An exposed phenylalanine near the start of a helix was the landmark of this site, with a glycine beside it and charged side chains nearby. The target was a bacterial protein of the Roadblock/LC7/MglB family, a predicted regulator of Ras-like GTPase activity, and the binder was a 121-residue nanobody. Every structure and every effect on binding was computed, and none was measured.

Target sequence: MDFPFDFSKKQLESIEDVLNEELIELGVQSVVLIDLAGNVIVNLDNGRCQHDVYSLAALAAANFGAVSAMANIIGEEEFSLLFHKGESDSIHFSKIGTDLLLLTIFGKDVSLGFLRLKVNEANDRIRDLLL

Starting nanobody, numbered sequentially rather than by an antibody scheme: EVQLVESGGRLVRTGGSLRLSCAASGDTFKILFMGWFRQAPGKEREVVAEIVINDMETWHADFVKGRFTISRDNAKNTVYLQMNSLKPEDTAVYYCAAEVWKGGDHASYHWGQGTQVTVSS

The two are predicted to dock like this:
């Protein structure tokens, strides 16, 4: 297994286009694609977001690993929804392929169910780009 | 498998009201979210309202807030869309949708056949 991933410039640009089209245009505040070690691969926002992306990515990778381990302890392969709801903003986690994690930060104006639909569409398009 | 059947679409006058129903059948315990989408001629399908099945939390698009209300009857596995103060711009095919968790790393979205709502001037 080659590690870390070696993305071509064209692949990265195509991934950014997918994330813009499916998620940023939906009204999502921030989209961060990371590997499972917490390295940032793509970082997009709607121009109104000021997060410490590198701290967030590291914590997200650790959180995903911990939650995955808890699922396995109770006999589940994974939980069906990994999502933290804040008073104003929320964060959603989705695995892309086997080695990537997509973080989405969104507010009250974005439907979680519709977000998950668009995340699935983005996942399919990104997996096709990595083949 | 989950199947969704919409009903209640019809012609109404501007300012009128209408209630849409969506009955879910099959393996419904795996449904995570149900919602209503609409598609007007020449436009992309857009989300109207959504309900989280496990805690009954609802979401409504800004363009329908105060006019449309999504609700659920747990005893019948049915969600409703109460539409009040209808405008010609609300004319569309309304689709019921459900997000169904199938295990693994993906869920799937299921769509009903659609029900036509027409709002006359």

In the starting model, binder framework residues Phe37 and Val47 rested against that phenylalanine, Phe114. In CDR2, Glu50 hydrogen-bonded to target Ser111 and the backbone of Gly113 and Phe114, Trp59 lay along the target's Lys108–Ser111 loop, and Glu57 paired with target Lys85. Phe33 of CDR1 met the target helix, as did Glu99, Ala107 and Tyr109 of CDR3, while binder Trp101 reached target Ser80. Each trial began from the parent, meaning the best design at that point.

Trial 1 evaluated Glu50Ile, Trp101Met and Asp105His, which together hurt predicted binding badly. In the parent, binder Glu50 held the start of the target helix, Trp101 lay against target Ser80, and Asp105 grazed target Glu78 and Gly97. The variant could not be placed reliably. Isoleucine cannot make the glutamate's hydrogen bonds, a plausible cause, although the replacements were not tested separately.

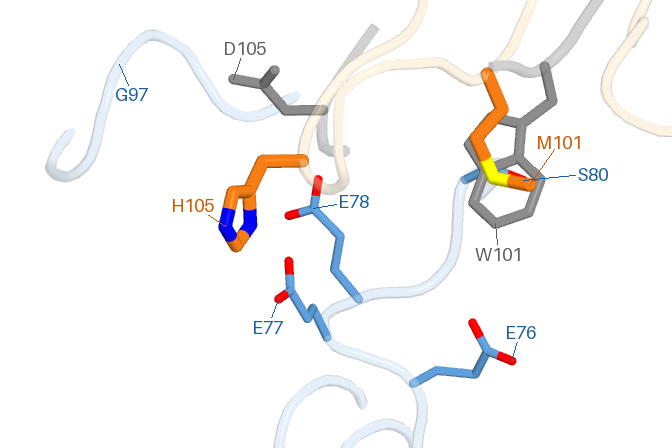
Asp105His and Trp101Met near target Glu77, Glu78, Ser80 and Gly97, with old side chains in gray, new ones in orange and target residues in blue. The close-ups each come from a single predicted structure, whose polar contacts are dashed; the text counts only contacts that most of the models share.

In trial 2, the computed outcome of Phe33Leu, Glu57Pro and Gly103Leu was a loss of engagement. Binder Phe33 had covered target Leu112, Gly113 and Arg116, whereas leucine reached only Gly113. Binder Pro57 still touched target Lys85 but could not form the salt bridge. New packing appeared, including binder Leu103 against target Glu77 and Glu78 and binder Trp101 against target Phe79, but apparently did not make up for what was lost.

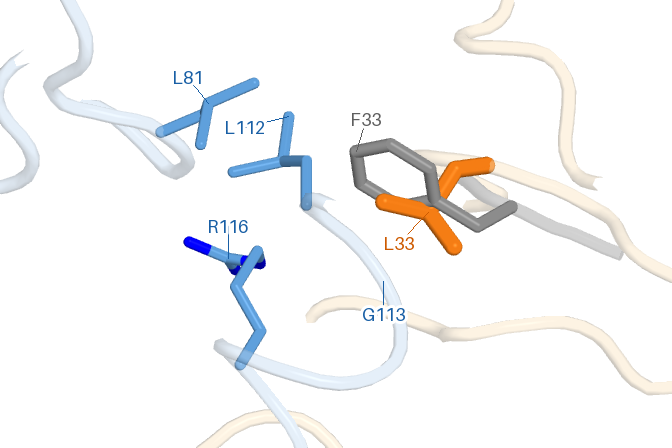
Phe33Leu beside target Leu81, Leu112, Gly113 and Arg116.

For the binder carrying Glu57Asp, in trial 3, modelled association was on par with the parent. Aspartate kept the salt bridge to target Lys85, perhaps because a flexible lysine can accommodate a shorter partner. The replacement was not adopted at this point.

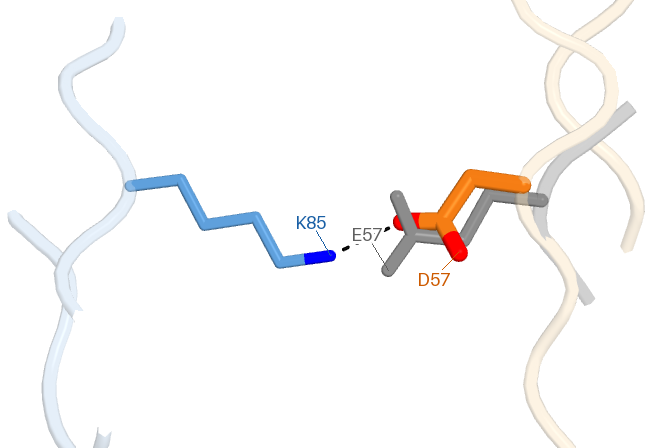
Glu57Asp beside target Lys85.

Under Glu50Gln, Glu57Tyr, Asp105His and His106Glu, in trial 4, predicted affinity dropped sharply. No dependable binding arrangement emerged. Binder positions 105 and 106 had only skimmed the target, so the likelier causes were the charges removed opposite the target's helix start and Lys85. Glutamine keeps the size of glutamate, but its neutral amide is generally a weaker acceptor of hydrogen bonds.

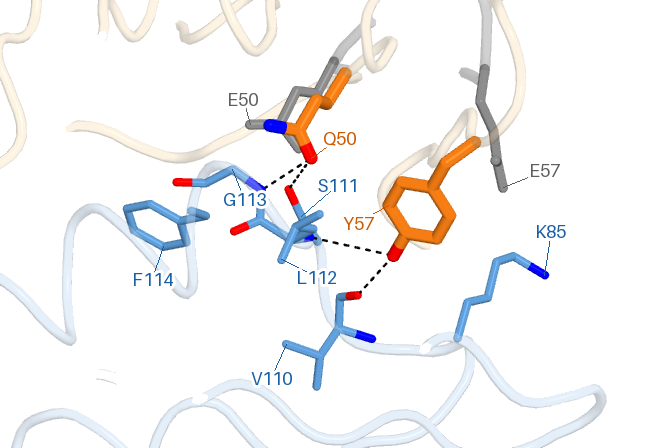
Glu50Gln and Glu57Tyr with target Lys85 and the stretch from Val110 to Phe114.

The variant in trial 5, with Leu32Asp, Glu99Gln, Gly104Tyr and Tyr109Met, was expected to associate far less readily than the parent. Its position on the target was uncertain. Glutamine at binder position 99 could not keep the salt bridge to target Arg116, and methionine at 109 lacked the hydroxyl suited to bonding with the backbone of target Gly113. Either loss could have mattered, as could the new charge at 32 or bulk at 104, both previously marginal to the interface.

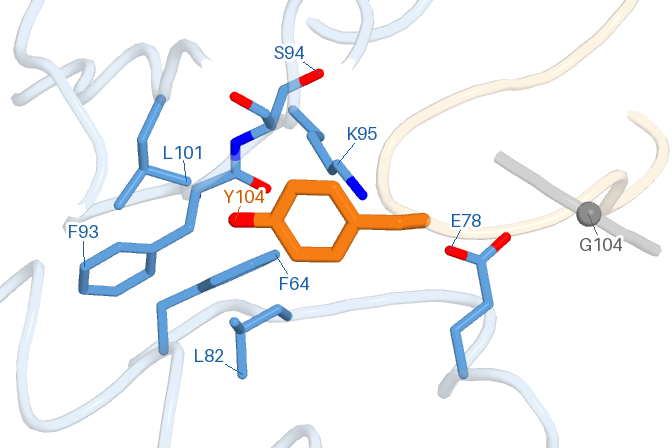
Gly104Tyr, laid onto the parent's pose, among target Glu78, Leu82, Phe93, Ser94 and Lys95.

Trial 6 tested Leu32Val, Phe33Met and Asp105Gln, which hurt modelled binding. Of these binder residues, only Phe33 had made substantial contact, against target Leu112, Gly113 and Arg116. A flexible methionine may have fitted that surface less well, but without a trustworthy model of the new complex the cause remained open.

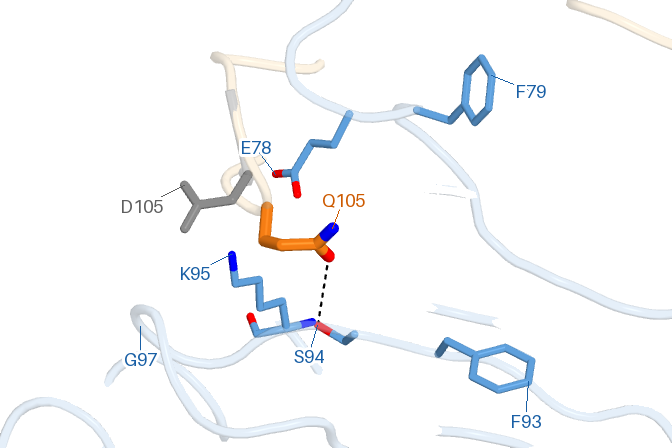
Asp105Gln near target Glu78, Phe79, Ser94, Lys95 and Gly97.

In trial 7, the predicted result of Glu57Asp, Glu99Asp, Trp101Asn and Asp105Gly was weaker engagement. Both shortened acids kept their salt bridges, to target Lys85 and Arg116, but binder Asp99 no longer packed against the arginine. Binder Asn101 still met target Ser80, and Gly105 made only glancing contacts. Since Glu57Asp alone had been neutral, the cost probably lay among the other replacements, all of which offered less surface for packing.

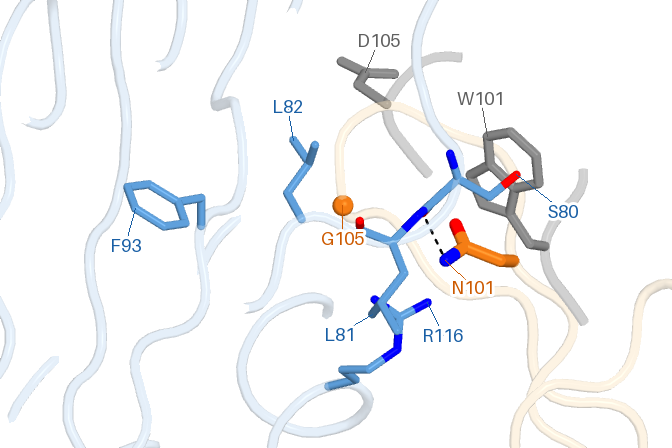
Asp105Gly and Trp101Asn near target Ser80, Leu81, Phe93 and Arg116, with the parent laid onto the variant's pose.

With Glu50His alone, in trial 8, computed association was disfavored relative to the parent. The glutamate had bonded to target Ser111 and the backbone of Gly113 and Phe114, while the histidine variant found no well-defined placement. The first turn of a helix exposes backbone NH groups and carries a partial positive charge, so a carboxylate probably suited it better than a mostly neutral ring.

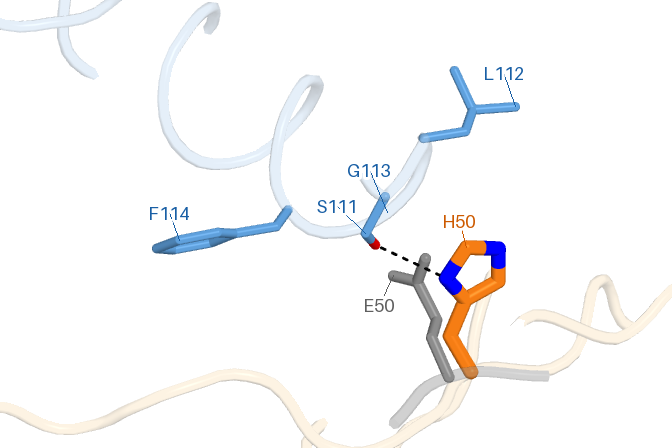
Glu50His beside target Ser111, Leu112, Gly113 and Phe114.

Under Phe33Ile, His106Arg and Tyr109Trp, in trial 9, predicted affinity rose. Binder Ile33 gave up target Arg116 but kept both Gly113 and Leu112, the latter of which leucine had lost. Binder Trp109 exchanged the tyrosine's hydrogen bond to target Gly113 for packing there, and stayed against Leu117. Binder Arg106 made no lasting contact where histidine had brushed target Asn120, Asn123 and Arg127. Glycine leaves a flat patch on a helix that a broad indole may cover well, but no single replacement could be credited. All three were carried forward.

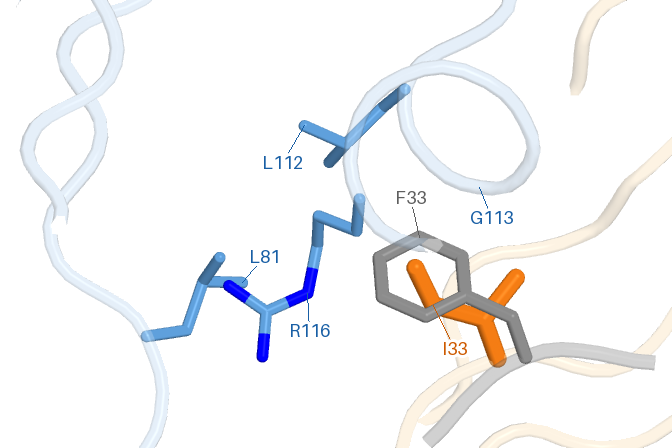
Phe33Ile beside target Leu81, Leu112, Gly113 and Arg116.

In trial 10, the variant with Glu50His, Val52Tyr, Trp59Ile and Trp101Asn was predicted to associate much less readily than the new parent. It had no reliable docked position. Besides repeating the unfavorable histidine, it removed binder Trp59, which had bonded to the backbone of target Lys108 and lain across Asp109, Val110 and Ser111. Isoleucine has neither the indole NH nor its broad face. That may have deepened the loss, as may the added bulk near target Leu112 or the smaller residue over Ser80.

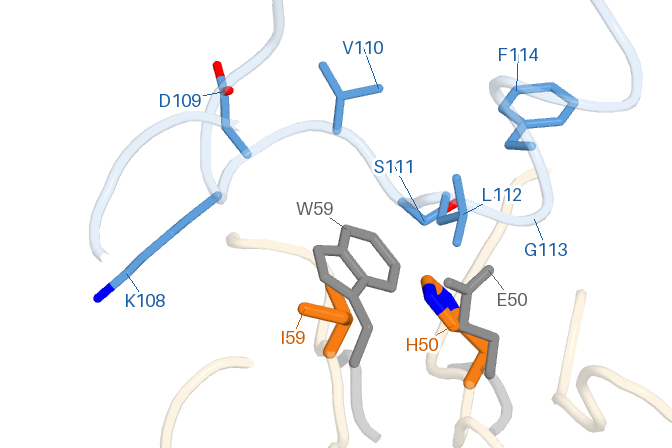
Glu50His and Trp59Ile along the target segment from Lys108 to Phe114.

Trial 11 evaluated Val52Arg, Met56Gly, Glu57Asp and Asp105Asn, which helped computed binding. Binder Asp105 had only brushed target Glu78 and Lys95. Asparagine bonded through its backbone to Glu78, hydrogen-bonded to the backbone of Lys95 and packed against that residue. Removing a negative charge near Glu78 while adding a hydrogen-bond donor may have let CDR3 settle closer, and binder Trp101 now reached Glu78 too.

Elsewhere in the binder, Arg52 grazed target Leu81, Phe83 and Leu112, position 56 stayed out of contact, and Asp57 kept its salt bridge. Binder Glu50 shifted a backbone hydrogen bond from target Leu112 to Phe114 and regained packing on Gly113. The contacts pointed to Asp105Asn without isolating it, and all four replacements were kept.

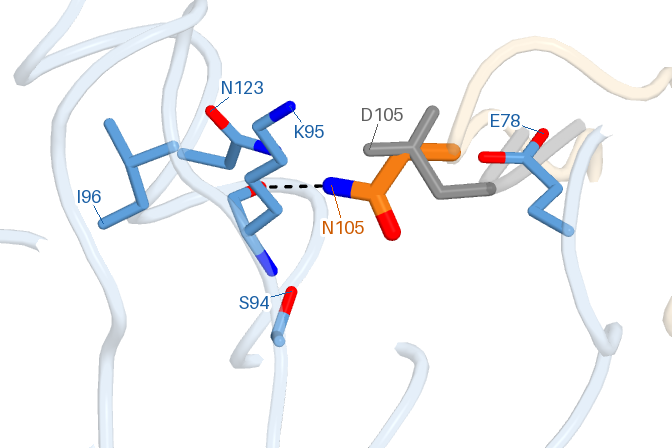
Asp105Asn among target Glu78, Ser94, Lys95, Ile96 and Asn123.

In trial 12, Gly103Pro brought essentially no change in predicted engagement. Glycine had skimmed target Glu78, and proline skimmed both Glu77 and Glu78, while binder Trp101 gained contact with target Phe79. The loop seemed to tolerate a stiffer residue here without benefiting, and the parent was retained.

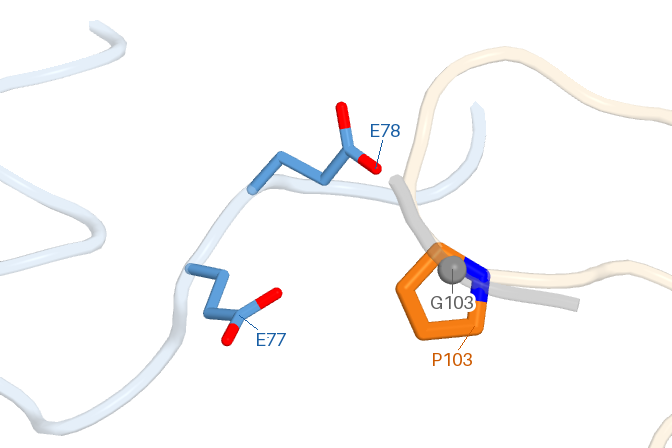
Gly103Pro near target Glu77 and Glu78.

For the binder carrying Glu50Arg, in trial 13, modelled association was strongly disfavored relative to the parent. No credible complex was obtained. A long, positive hydrogen-bond donor had replaced the acceptor facing target Ser111 and the backbone of Gly113 and Phe114. Together with the histidine result, this suggested that the helix start called for a negative acceptor, though crowding could also have contributed.

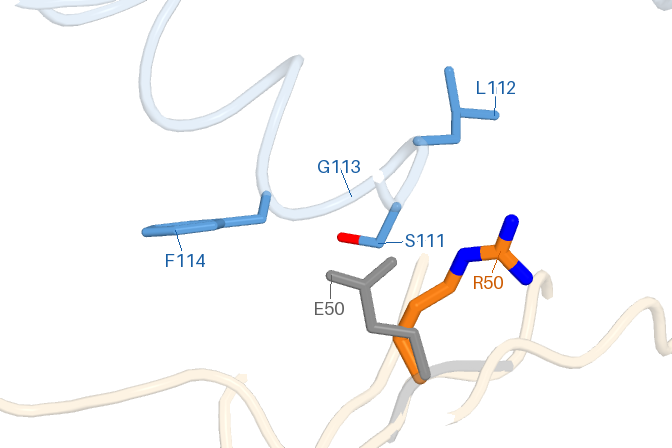
Glu50Arg, laid onto the parent's pose, beside target Ser111, Leu112, Gly113 and Phe114.

Under Gly104His, in trial 14, computed affinity moved upward. Glycine in the parent already made a backbone hydrogen bond to target Glu78, and histidine made the same one, so the contacts did not explain the gain. One possibility was that replacing glycine limited the loop's freedom and favored its bound shape. The replacement was carried forward.

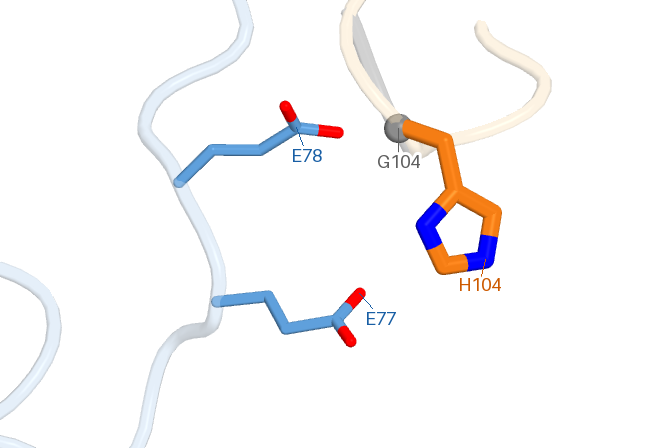
Gly104His beside target Glu77 and Glu78.

The variant in trial 15, with Ile33Arg, Trp59Tyr, Trp101Tyr and Asn105Val, was expected to associate far less readily than the parent. Its contacts could not be assigned with confidence. Arginine brought a charge to where isoleucine had met target Leu112 and Gly113, the tyrosines offered smaller rings to the target loops, and valine had no polar side chain for the backbone of target Lys95. Any of these could have contributed.

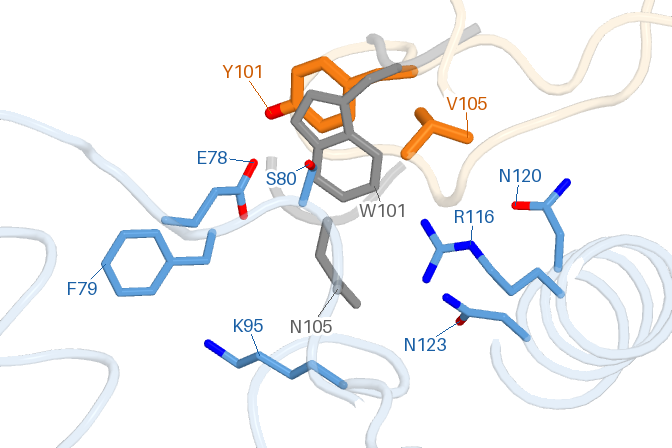
Trp101Tyr and Asn105Val, laid onto the parent's pose, near target Glu78, Phe79, Ser80, Lys95 and Arg116.

The best design overall came from trial 14 and carried Phe33Ile, Val52Arg, Met56Gly, Glu57Asp, Gly104His, Asp105Asn, His106Arg and Tyr109Trp. Its predicted binding was far better than that of the starting nanobody, although its interface was modelled with only moderate confidence.

Final sequence: EVQLVESGGRLVRTGGSLRLSCAASGDTFKILIMGWFRQAPGKEREVVAEIRINDGDTWHADFVKGRFTISRDNAKNTVYLQMNSLKPEDTAVYYCAAEVWKGHNRASWHWGQGTQVTVSS

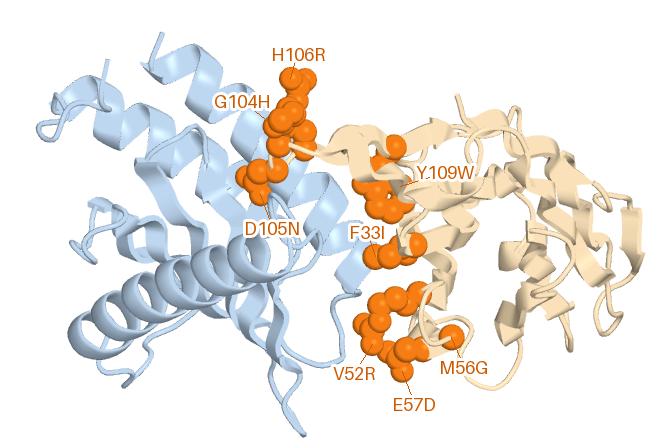
The final complex, with the target in pale blue, the binder in pale orange and side chains that differ from the start as orange spheres.

The predictions most clearly favored glutamate at binder position 50, facing target Ser111 and the backbone of Gly113 and Phe114. Every variant that replaced it fared worse, including those with no other change. Around it, the favored binder offered nonpolar surface: Ile33 on target Leu112 and Gly113, Trp109 and framework Trp111 on target Leu117, and the never-varied Phe37 and Val47 on target Phe114. It also kept Trp59 and Trp101 against the target loops, though these were only ever replaced alongside other residues.

The target's positive charges were best met by acids, with either aspartate or glutamate at binder position 57 for Lys85, and probably the longer glutamate at 99 for Arg116. Near target Glu78 and Lys95, the predictions favored histidine at binder position 104 and, less certainly, a neutral asparagine at 105. Binder Arg106 ended up close to the like charge of target Arg127, so its retention was weak evidence of a preference. The changes to avoid were replacing the carboxylate at 50 and, judging from combined replacements, removing the salt-bridging acids, shrinking the tryptophans or putting a charge against the nonpolar face of the target helix.